# Nanobody mutations against a bacterial DUF3168 protein

The target is a bacterial DUF3168 domain-containing protein.

Target sequence: MSPQQELFSQFRVALEKAFPDRVYDGDLPPEDTPYPFIYIGNTQDSASYQVKGGFFGRVNITIHAWTNNIRARGDFSSLLFGIRRIAQSIDASPSYGWCMSGGDEDILPDDTTSEPLMHGLVNCEYKYWRK

Starting nanobody, numbered sequentially along the chain: QVKLQESGGGLVQPGESLTLSCAVSVRSLDGLALGWYRQAPGKQREMVASILPERFTMYLDSVKGRFTVSRDNTKNTVKLQMNSLKPEDTAIYYCNALQLSSSRLGEYWGQGTQVTVSS

Backbone model:
Amino acid sequence: MSPQQELFSQFRVALEKAFPDRVYDGDLPPEDTPYPFIYIGNTQDSASYQVKGGFFGRVNITIHAWTNNIRARGDFSSLLFGIRRIAQSIDASPSYGWCMSGGDEDILPDDTTSEPLMHGLVNCEYKYWRK
Amino acid sequence: QVKLQESGGGLVQPGESLTLSCAVSVRSLDGLALGWYRQAPGKQREMVASILPERFTMYLDSVKGRFTVSRDNTKNTVKLQMNSLKPEDTAIYYCNALQLSSSRLGEYWGQGTQVTVSS
Repeated sequence: MSPQQELFSQFRVALEKAFPDRVYDGDLPPEDTPYPFIYIGNTQDSASYQVKGGFFGRVNITIHAWTNNIRARGDFSSLLFGIRRIAQSIDASPSYGWCMSGGDEDILPDDTTSEPLMHGLVNCEYKYWRK
Repeated sequence: QVKLQESGGGLVQPGESLTLSCAVSVRSLDGLALGWYRQAPGKQREMVASILPERFTMYLDSVKGRFTVSRDNTKNTVKLQMNSLKPEDTAIYYCNALQLSSSRLGEYWGQGTQVTVSS
């Protein structure tokens, strides 16, 4: 399977175990979805390279979270840091080894909905190699 | 190997409180996500509360404001304070630990403790 697909699958499994029934991908969650919830974007932001002598590359993925508890920024920050811990724990998939090589977190207000939300971003960069 | 032992279950009246405790047989709770699940007869097991190493807590909506999860990293325990208990809270309560330190996903369960809220 492609590096991007294997990384996505490892992320999906780990997040679902940590946050049962709170993880979404592809489709937006239903209107009555409990906060906080986590979304694995289906973006084309990842970059991968094949190199001479082996298969090496970089993949980027962004994990999103939303909360309606907009007065508890510190609490929400601890969720994002927990997601980053999960991201750092990904070190293998069926075809590849993985090493997180970079990342950051950000919290943005989200006033585009009927109630104010905070929108969290956990940006993750990995290096991978074929095993 | 992680072993979990729950205690503190029992029979109570509606509106009363219970504290569940779970002893976690490890050298350190570092890197473990800890939580409580429950299973009523004929229902699927559901997450009630969880607490991350970063201390973020998450609750089932129906128990928010009534239940509080906490962890004691020096005693290697996780507790669930259950206030304002209702008959709907009747279930076997299980302690859960998740080891997310590698792509090997370690998940460990206790044997459960019964909580019964009579009417």

All structures are computed rather than measured, and each mutation's effect comes from comparing predicted interfaces.

## M58->W, L100->T, L105->I

The nanobody's M58, in CDR2, rests against target F19 and R22. In CDR3, L100 contacts target I86, and L105 contacts target A14 and K17.

Predicted binding by this variant trails far behind that of the starting design, which remains the running best. No reliable pose emerges, so the cause is unclear, though the bulk of tryptophan or the shorter reach of threonine could contribute.

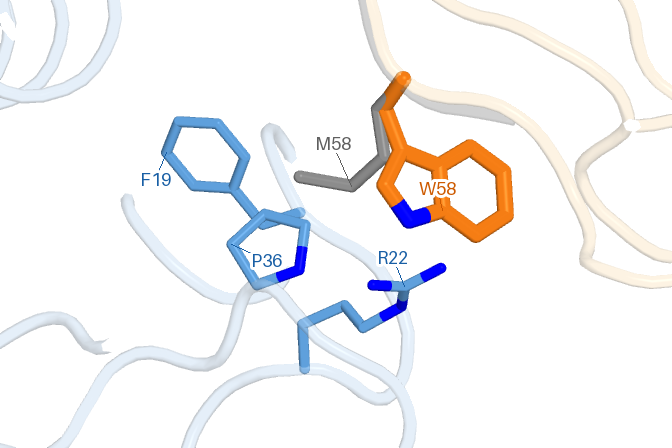
M58->W overlaid on the earlier design's pose near target F19, R22 and P36, with the old side chain gray, the new one orange and target residues blue. Dashes in these pictures mark polar contacts in a single prediction; the text counts only contacts that most of the models share.

## G31->T

G31, in CDR1, only grazes target R85.

The predicted effect of G31->T is that binding gets stronger, and the variant becomes the running best. Threonine also just grazes R85, while nanobody E54 loses contact with target S78 and F56 with target P36. The contacts do not explain the gain, but replacing a flexible glycine may steady the loop.

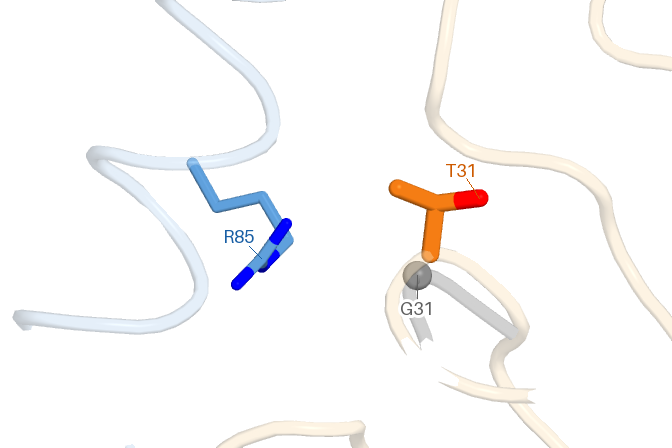
G31->T beside target R85.

## L29->S, L52->I, S101->R

L29, in CDR1, has no stable contact with the target. L52, in CDR2, lies against target F19, and S101, in CDR3, brushes target S89 and D91.

Together these mutations sharply lower predicted affinity, and the running best stands. The new residues make much the same contacts, and nanobody F56 regains target P36, so the loss has no visible cause. R101 forms no salt bridge with D91 to offset its added bulk and charge.

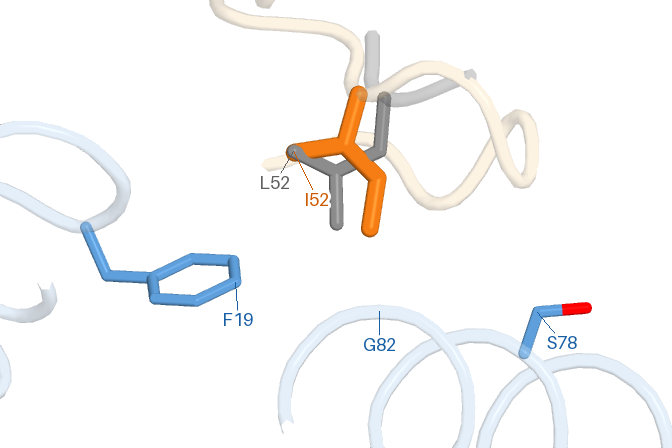
L52->I with target F19, S78 and G82.

## P53->W, S103->Q, L105->E

P53, in CDR2, leans on target R85. S103, in CDR3, hydrogen bonds to the backbone of target S89, D91 and A92 and to the D91 side chain. L105 covers target V13, A14 and K17.

Due to these mutations, the modelled interaction is badly undermined, and none is kept. W53 contacts target G82 and R85, while neighboring E54 loses its packing on F81, G82 and R85. Q103 trades the serine's network for a hydrogen bond to S89 and contact with A14 and I90, and E105 has no stable contact. Nanobody R104 gains a salt bridge to D91, but this probably cannot replace the lost hydrogen bonds and nonpolar cover.

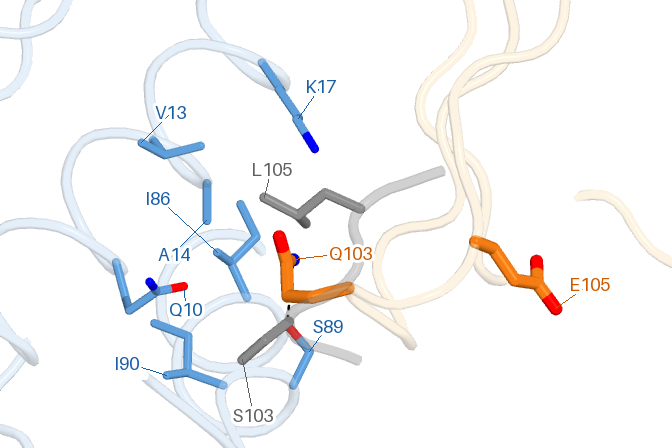
S103->Q and L105->E near target A14, K17, S89 and I90.

## P53->E, E54->D, M58->R

All three positions are in CDR2. P53 touches target R85, E54 lies along target F81 and G82 and forms a salt bridge with R85, and M58 contacts target F19 and R22.

This variant's computed binding falls far short of the running best, and it is dropped. Without a dependable pose, the cause is uncertain. One possibility is repulsion between the new arginine and target R22.

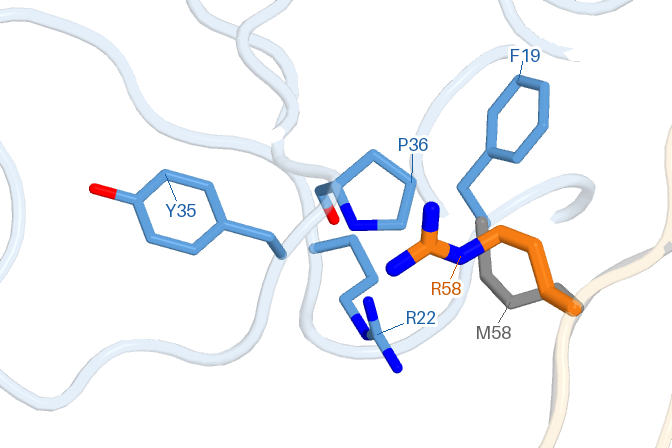
M58->R overlaid on the earlier design's pose near target F19, R22 and P36.

## T31->L, P53->E, L105->V

T31 skims target R85, P53 rests against the same arginine, and L105 spans target V13, A14 and K17.

Binding is expected to get stronger, and all three mutations enter the running best. E53 forms a salt bridge with R85 and lies along target S78, F81 and G82, taking over packing that E54 gives up. V105 keeps A14 and K17 and adds a backbone hydrogen bond to K17. L31 still only skims R85, but nanobody L32 gains target G82 and I86, and L52 gains target L79.

Glutamate plausibly suits position 53 because its carbon chain can lie on the helix while its charge meets R85. The individual contributions are not separated, however.

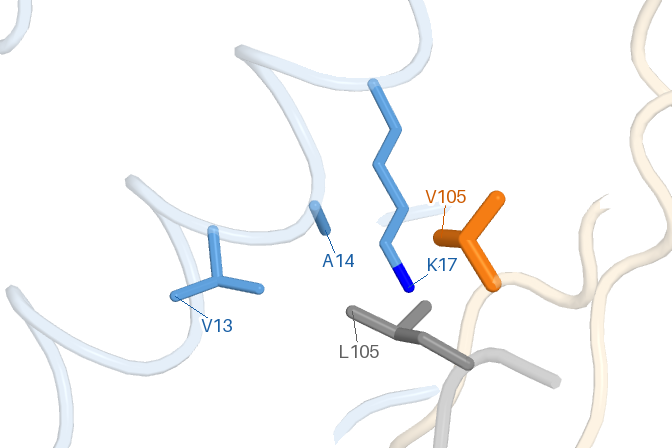
L105->V with target V13, A14 and K17.

## V105->Y

V105 sits against target A14 and K17, with a backbone hydrogen bond to K17.

V105->Y greatly lowers predicted affinity, so valine stays. Tyrosine still contacts both residues and hydrogen bonds to the A14 backbone, but nanobody S102 loses its bond to target D91, and S103 loses bonds to the S89 and D91 backbone. The large ring probably pushes this stretch of CDR3 out of position.

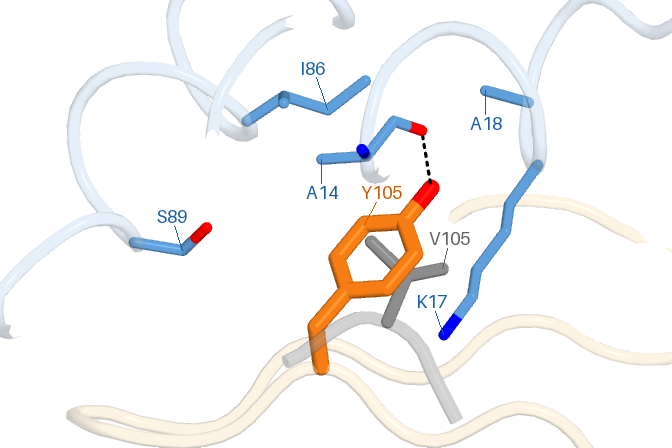
V105->Y among target A14, K17, I86 and S89.

## S28->I, L29->S, L52->I

S28 and L29, in CDR1, make no lasting target contact. L52 touches target F19 and L79.

With these mutations the predicted interaction is reinforced, and the variant becomes the running best. I28 and S29 remain off the interface, and I52 keeps only F19. Elsewhere, nanobody D30 gains a backbone hydrogen bond to target R85 and E107 forms a salt bridge with target K17, suggesting an indirect benefit from loop positioning.

L29->S and L52->I also appeared in the unfavorable variant with S101->R. That casts suspicion on the arginine, although the surrounding sequence differs too.

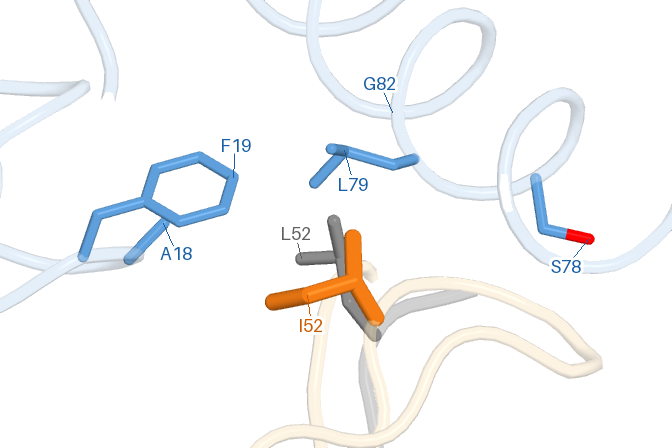
L52->I near target F19, L79 and G82.

## L32->F, R55->Q, S103->Q

L32, in CDR1, contacts target G82 and I86. R55, in CDR2, lies against target G74 and forms a salt bridge with D75. S103 hydrogen bonds to target S89, D91 and A92.

Modelled binding trails that of the running best, and the variant is set aside. F32 adds contact with target R85, but nanobody D30 loses its bond to that residue and E53 loses target S78 and F81. Q55 hydrogen bonds to D75 and touches S78, while Q103 has only a backbone bond to D91 and contact with A92. Giving up a charge pair and much of the serine's network could each be costly.

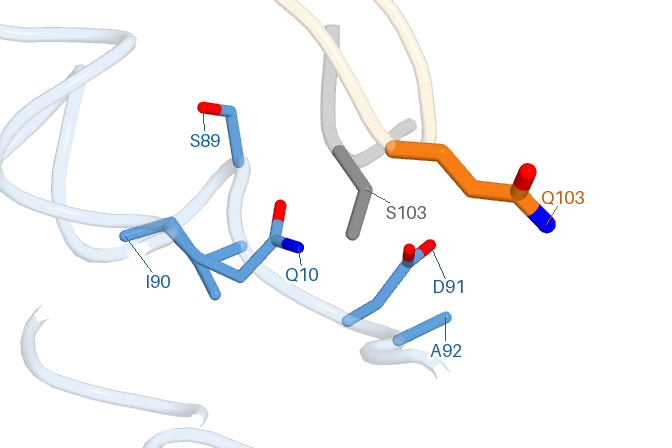
S103->Q near target S89, D91 and A92.

## L32->M, I52->M, L100->E

L32 lies on target G82 and I86, I52 on target F19, and L100 on target R85 and I86.

The predicted effect is much weaker binding, so the running best is unchanged. M32 keeps only I86, while M52 contacts F19 and G82. E100 forms a salt bridge with R85 and touches S89 but leaves I86, and nanobody E107 loses its salt bridge to target K17. A charge pair with R85 may be a poor exchange for leucine's nonpolar cover of I86, though the methionines could share the blame.

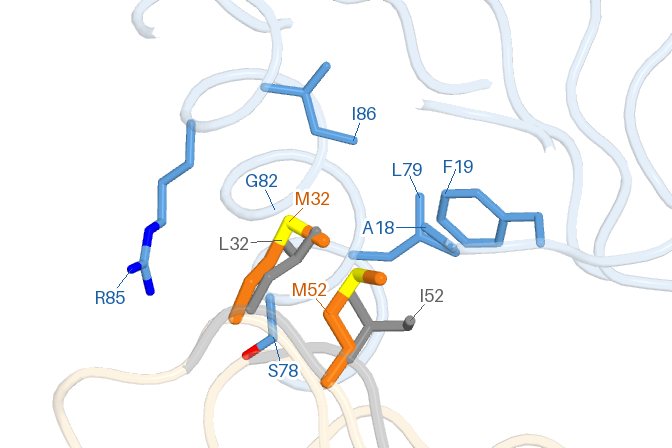
I52->M and L32->M near target F19, G82 and I86.

## E54->D, M58->R, L100->P

E54 now only brushes target S78. M58 contacts target F19 and P36, and L100 contacts target R85 and I86.

This combination lowers computed affinity steeply and is not kept. D54 hydrogen bonds to S78 and nanobody L31 gains a backbone bond to R85, but P100 merely grazes R85 and S89. R58 leaves its nonpolar partners and sits near the like-charged target R22. Framework residues Y37 and M47 lose target P20, and nanobody F56 loses target F76. Repulsion and lost packing together probably account for the drop.

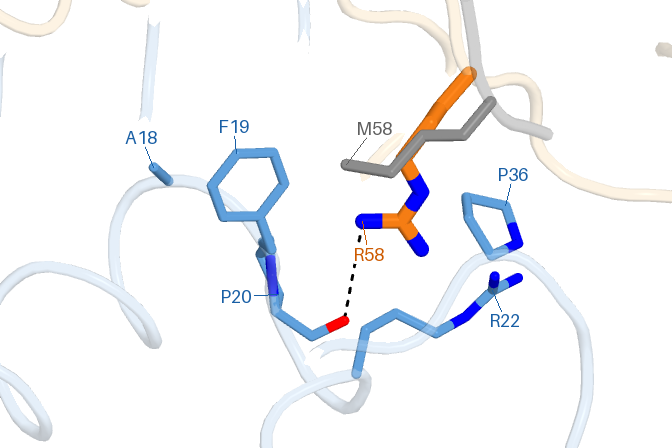
M58->R near target F19, R22 and P36.

## E53->D

E53 runs along target S78, F81 and G82 and forms a salt bridge with R85.

The predicted interaction is essentially undisturbed by E53->D, and the running best keeps glutamate. Aspartate retains the salt bridge and hydrogen bonds to S78 but no longer reaches F81 or G82. Nanobody L31, I52 and L100 pick up contacts, while Y37 loses target P20. The acidic group appears to matter more here than side-chain length.

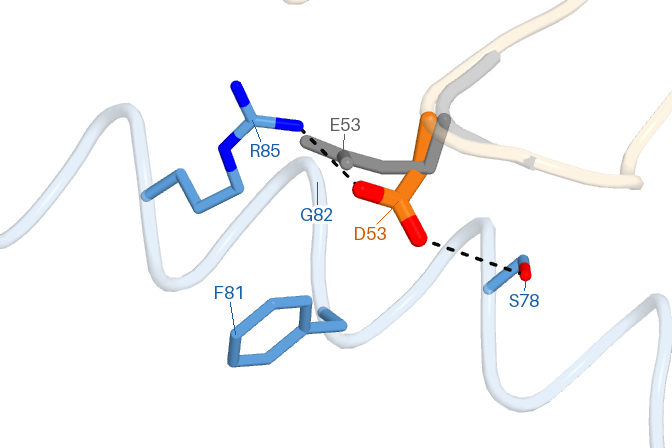
E53->D with target S78, F81, G82 and R85.

## I52->M, E53->D, R55->G

In CDR2, I52 touches target F19, E53 lies on the helix and pairs with target R85, and R55 pairs with target D75 beside G74.

Expected binding falls below that of the running best, which stays in place. M52 adds target G82 and D53 keeps only the salt bridge, while G55 makes no stable contact. Nanobody D30, L32 and F56 lose target R85, G82 and F76, respectively, although E54 gains F81 and F56 gains S78. Since E53->D alone is predicted to be about neutral, the lost D75 salt bridge or the methionine is the likelier cause.

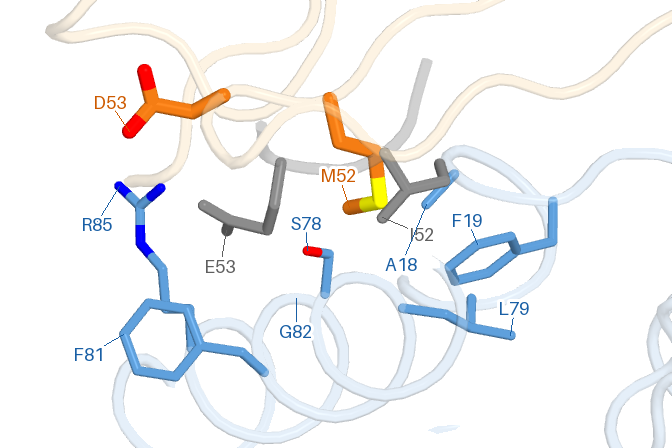
E53->D and I52->M near target F19, G82 and R85.

## I52->H, R55->L, F56->Q

I52 contacts target F19 and R55 forms its salt bridge with target D75. F56, also in CDR2, nestles among target P36, D75, F76 and L79.

Binding is predicted to get far weaker, and the variant is discarded. No trustworthy pose is available to show why. Making two hydrophobic contact residues polar while removing a salt bridge plausibly leaves CDR2 with little grip.

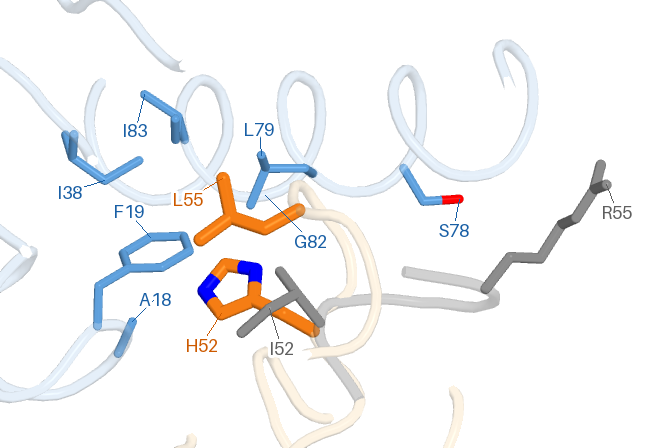
R55->L and I52->H overlaid on the earlier design's pose near target F19, S78 and L79.

## V105->W

V105 contacts target A14 and K17 on their helix.

V105->W lowers modelled affinity, so valine is retained. Tryptophan keeps both contacts, reaches target I86 and hydrogen bonds to S89. Yet nanobody S102 and S103 lose the same bonds to target S89 and D91 as with tyrosine. Both aromatics seem to gain local contacts at the expense of the rest of the loop.

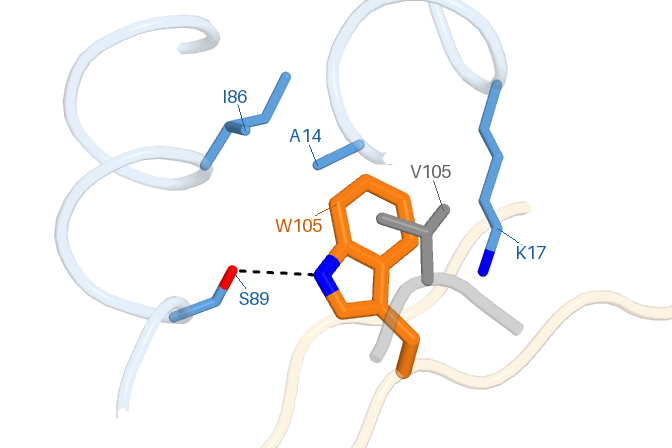
V105->W among target A14, K17, I86 and S89.

## L100->P, S101->G, E107->D

In CDR3, L100 rests on target R85 and I86, S101 skims target S89, and E107 forms a salt bridge with target K17.

Due to these mutations, the computed interaction is undermined, and none is carried forward. P100 keeps only R85, G101 still skims S89, and D107 has no stable contact, perhaps because it is too short to reach K17. Nanobody S103 swaps several bonds to target D91 and A92 for a backbone bond to D91, and L31 gains one to R85. Proline and glycine may also reshape the loop.

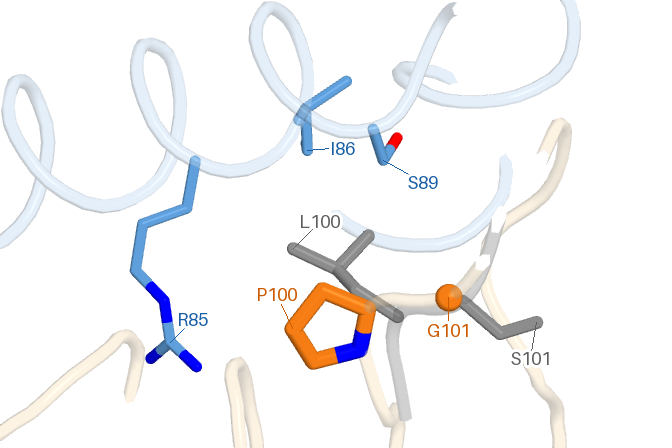
L100->P and S101->G near target R85, I86 and S89.

## L31->I, L100->I, S103->A

L31 grazes target R85, L100 contacts target R85 and I86, and S103 hydrogen bonds to target S89, D91 and A92.

Predicted binding lags behind that of the running best, which is retained. Both isoleucines keep the leucines' contacts, but A103 holds only the backbone bond to S89. Nanobody V105 also loses target A14, and E107 loses its salt bridge to K17. The missing serine hydroxyl is the most apparent explanation, though it is not tested alone.

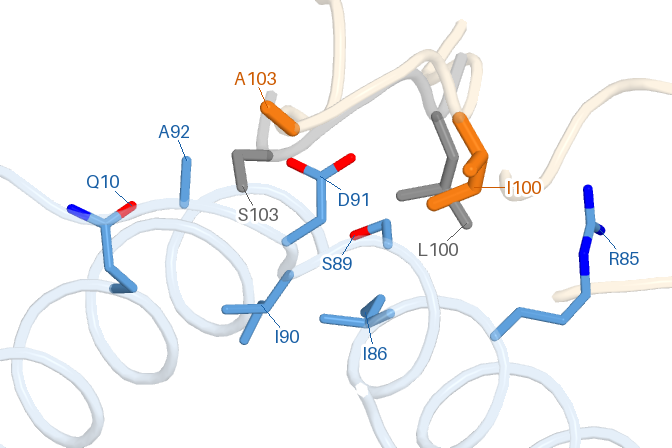
S103->A and L100->I near target R85, I86, S89 and D91.

## S103->R

S103 bonds to the target backbone at S89, D91 and A92, as well as to the D91 side chain.

The expected effect of S103->R is weaker binding, so serine stays. Arginine only brushes target Q10, S89 and D91, forming no salt bridge with the aspartate, and nanobody E107 loses its salt bridge to target K17. This site appears to need a short hydroxyl side chain that lets the two backbones approach closely.

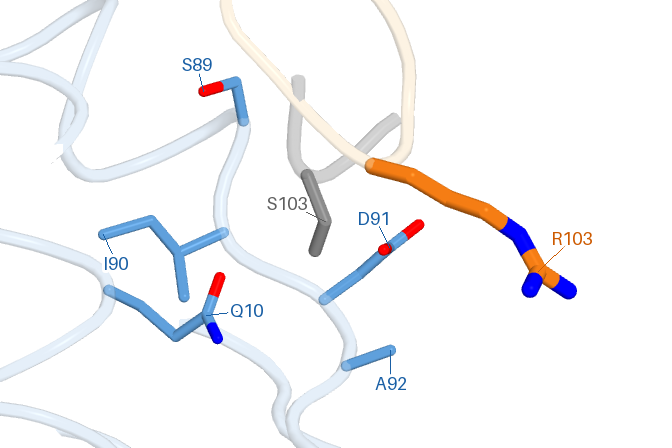
S103->R near target Q10, S89, D91 and A92.

## The final design

The best design overall carries S28->I, L29->S, G31->L, L52->I, P53->E and L105->V. Its predicted binding is far stronger than that of the starting nanobody, and its interface is modelled with confidence.

Final sequence: QVKLQESGGGLVQPGESLTLSCAVSVRISDLLALGWYRQAPGKQREMVASIIEERFTMYLDSVKGRFTVSRDNTKNTVKLQMNSLKPEDTAIYYCNALQLSSSRVGEYWGQGTQVTVSS

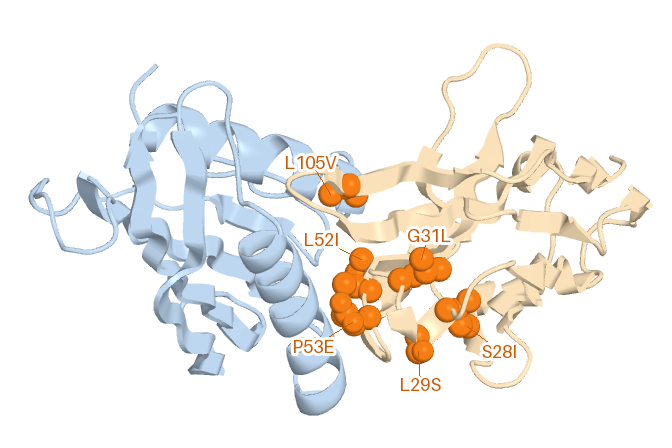
The final complex, with the target pale blue, the nanobody pale orange and side chains that differ from the start shown as orange spheres.

## What this target wants from a binder

The predictions favor hydrophobic side chains over the target's nonpolar patches. Nanobody I52 and M58 cover target F19, F56 sits among target P36, F76 and L79, and L32 and L100 cover target I86. Framework Y37 and M47 meet target P20. Variants with polar or charged residues at 52, 56, 58 or 100 fare poorly, though always with other mutations present.

Around this packing, the predictions favor complementary charges: glutamate or aspartate at nanobody position 53 for target R85, R55 for target D75, and E107 for target K17. In CDR3, they favor serine at 103 to hydrogen bond with target S89, D91 and A92, supported by S102, and a compact aliphatic residue such as valine at 105 against target A14 and K17. CDR1 positions with little or no contact also seem to matter, possibly through loop shape.

The clearest things to avoid in these predictions are large aromatics at 105 and arginine at 103. Combined mutations also argue against a positive charge at 58 near target R22, proline at 100, and removing the charge at 55. A new contact rarely seems worthwhile when it displaces the hydrogen bonds that hold CDR3 in place.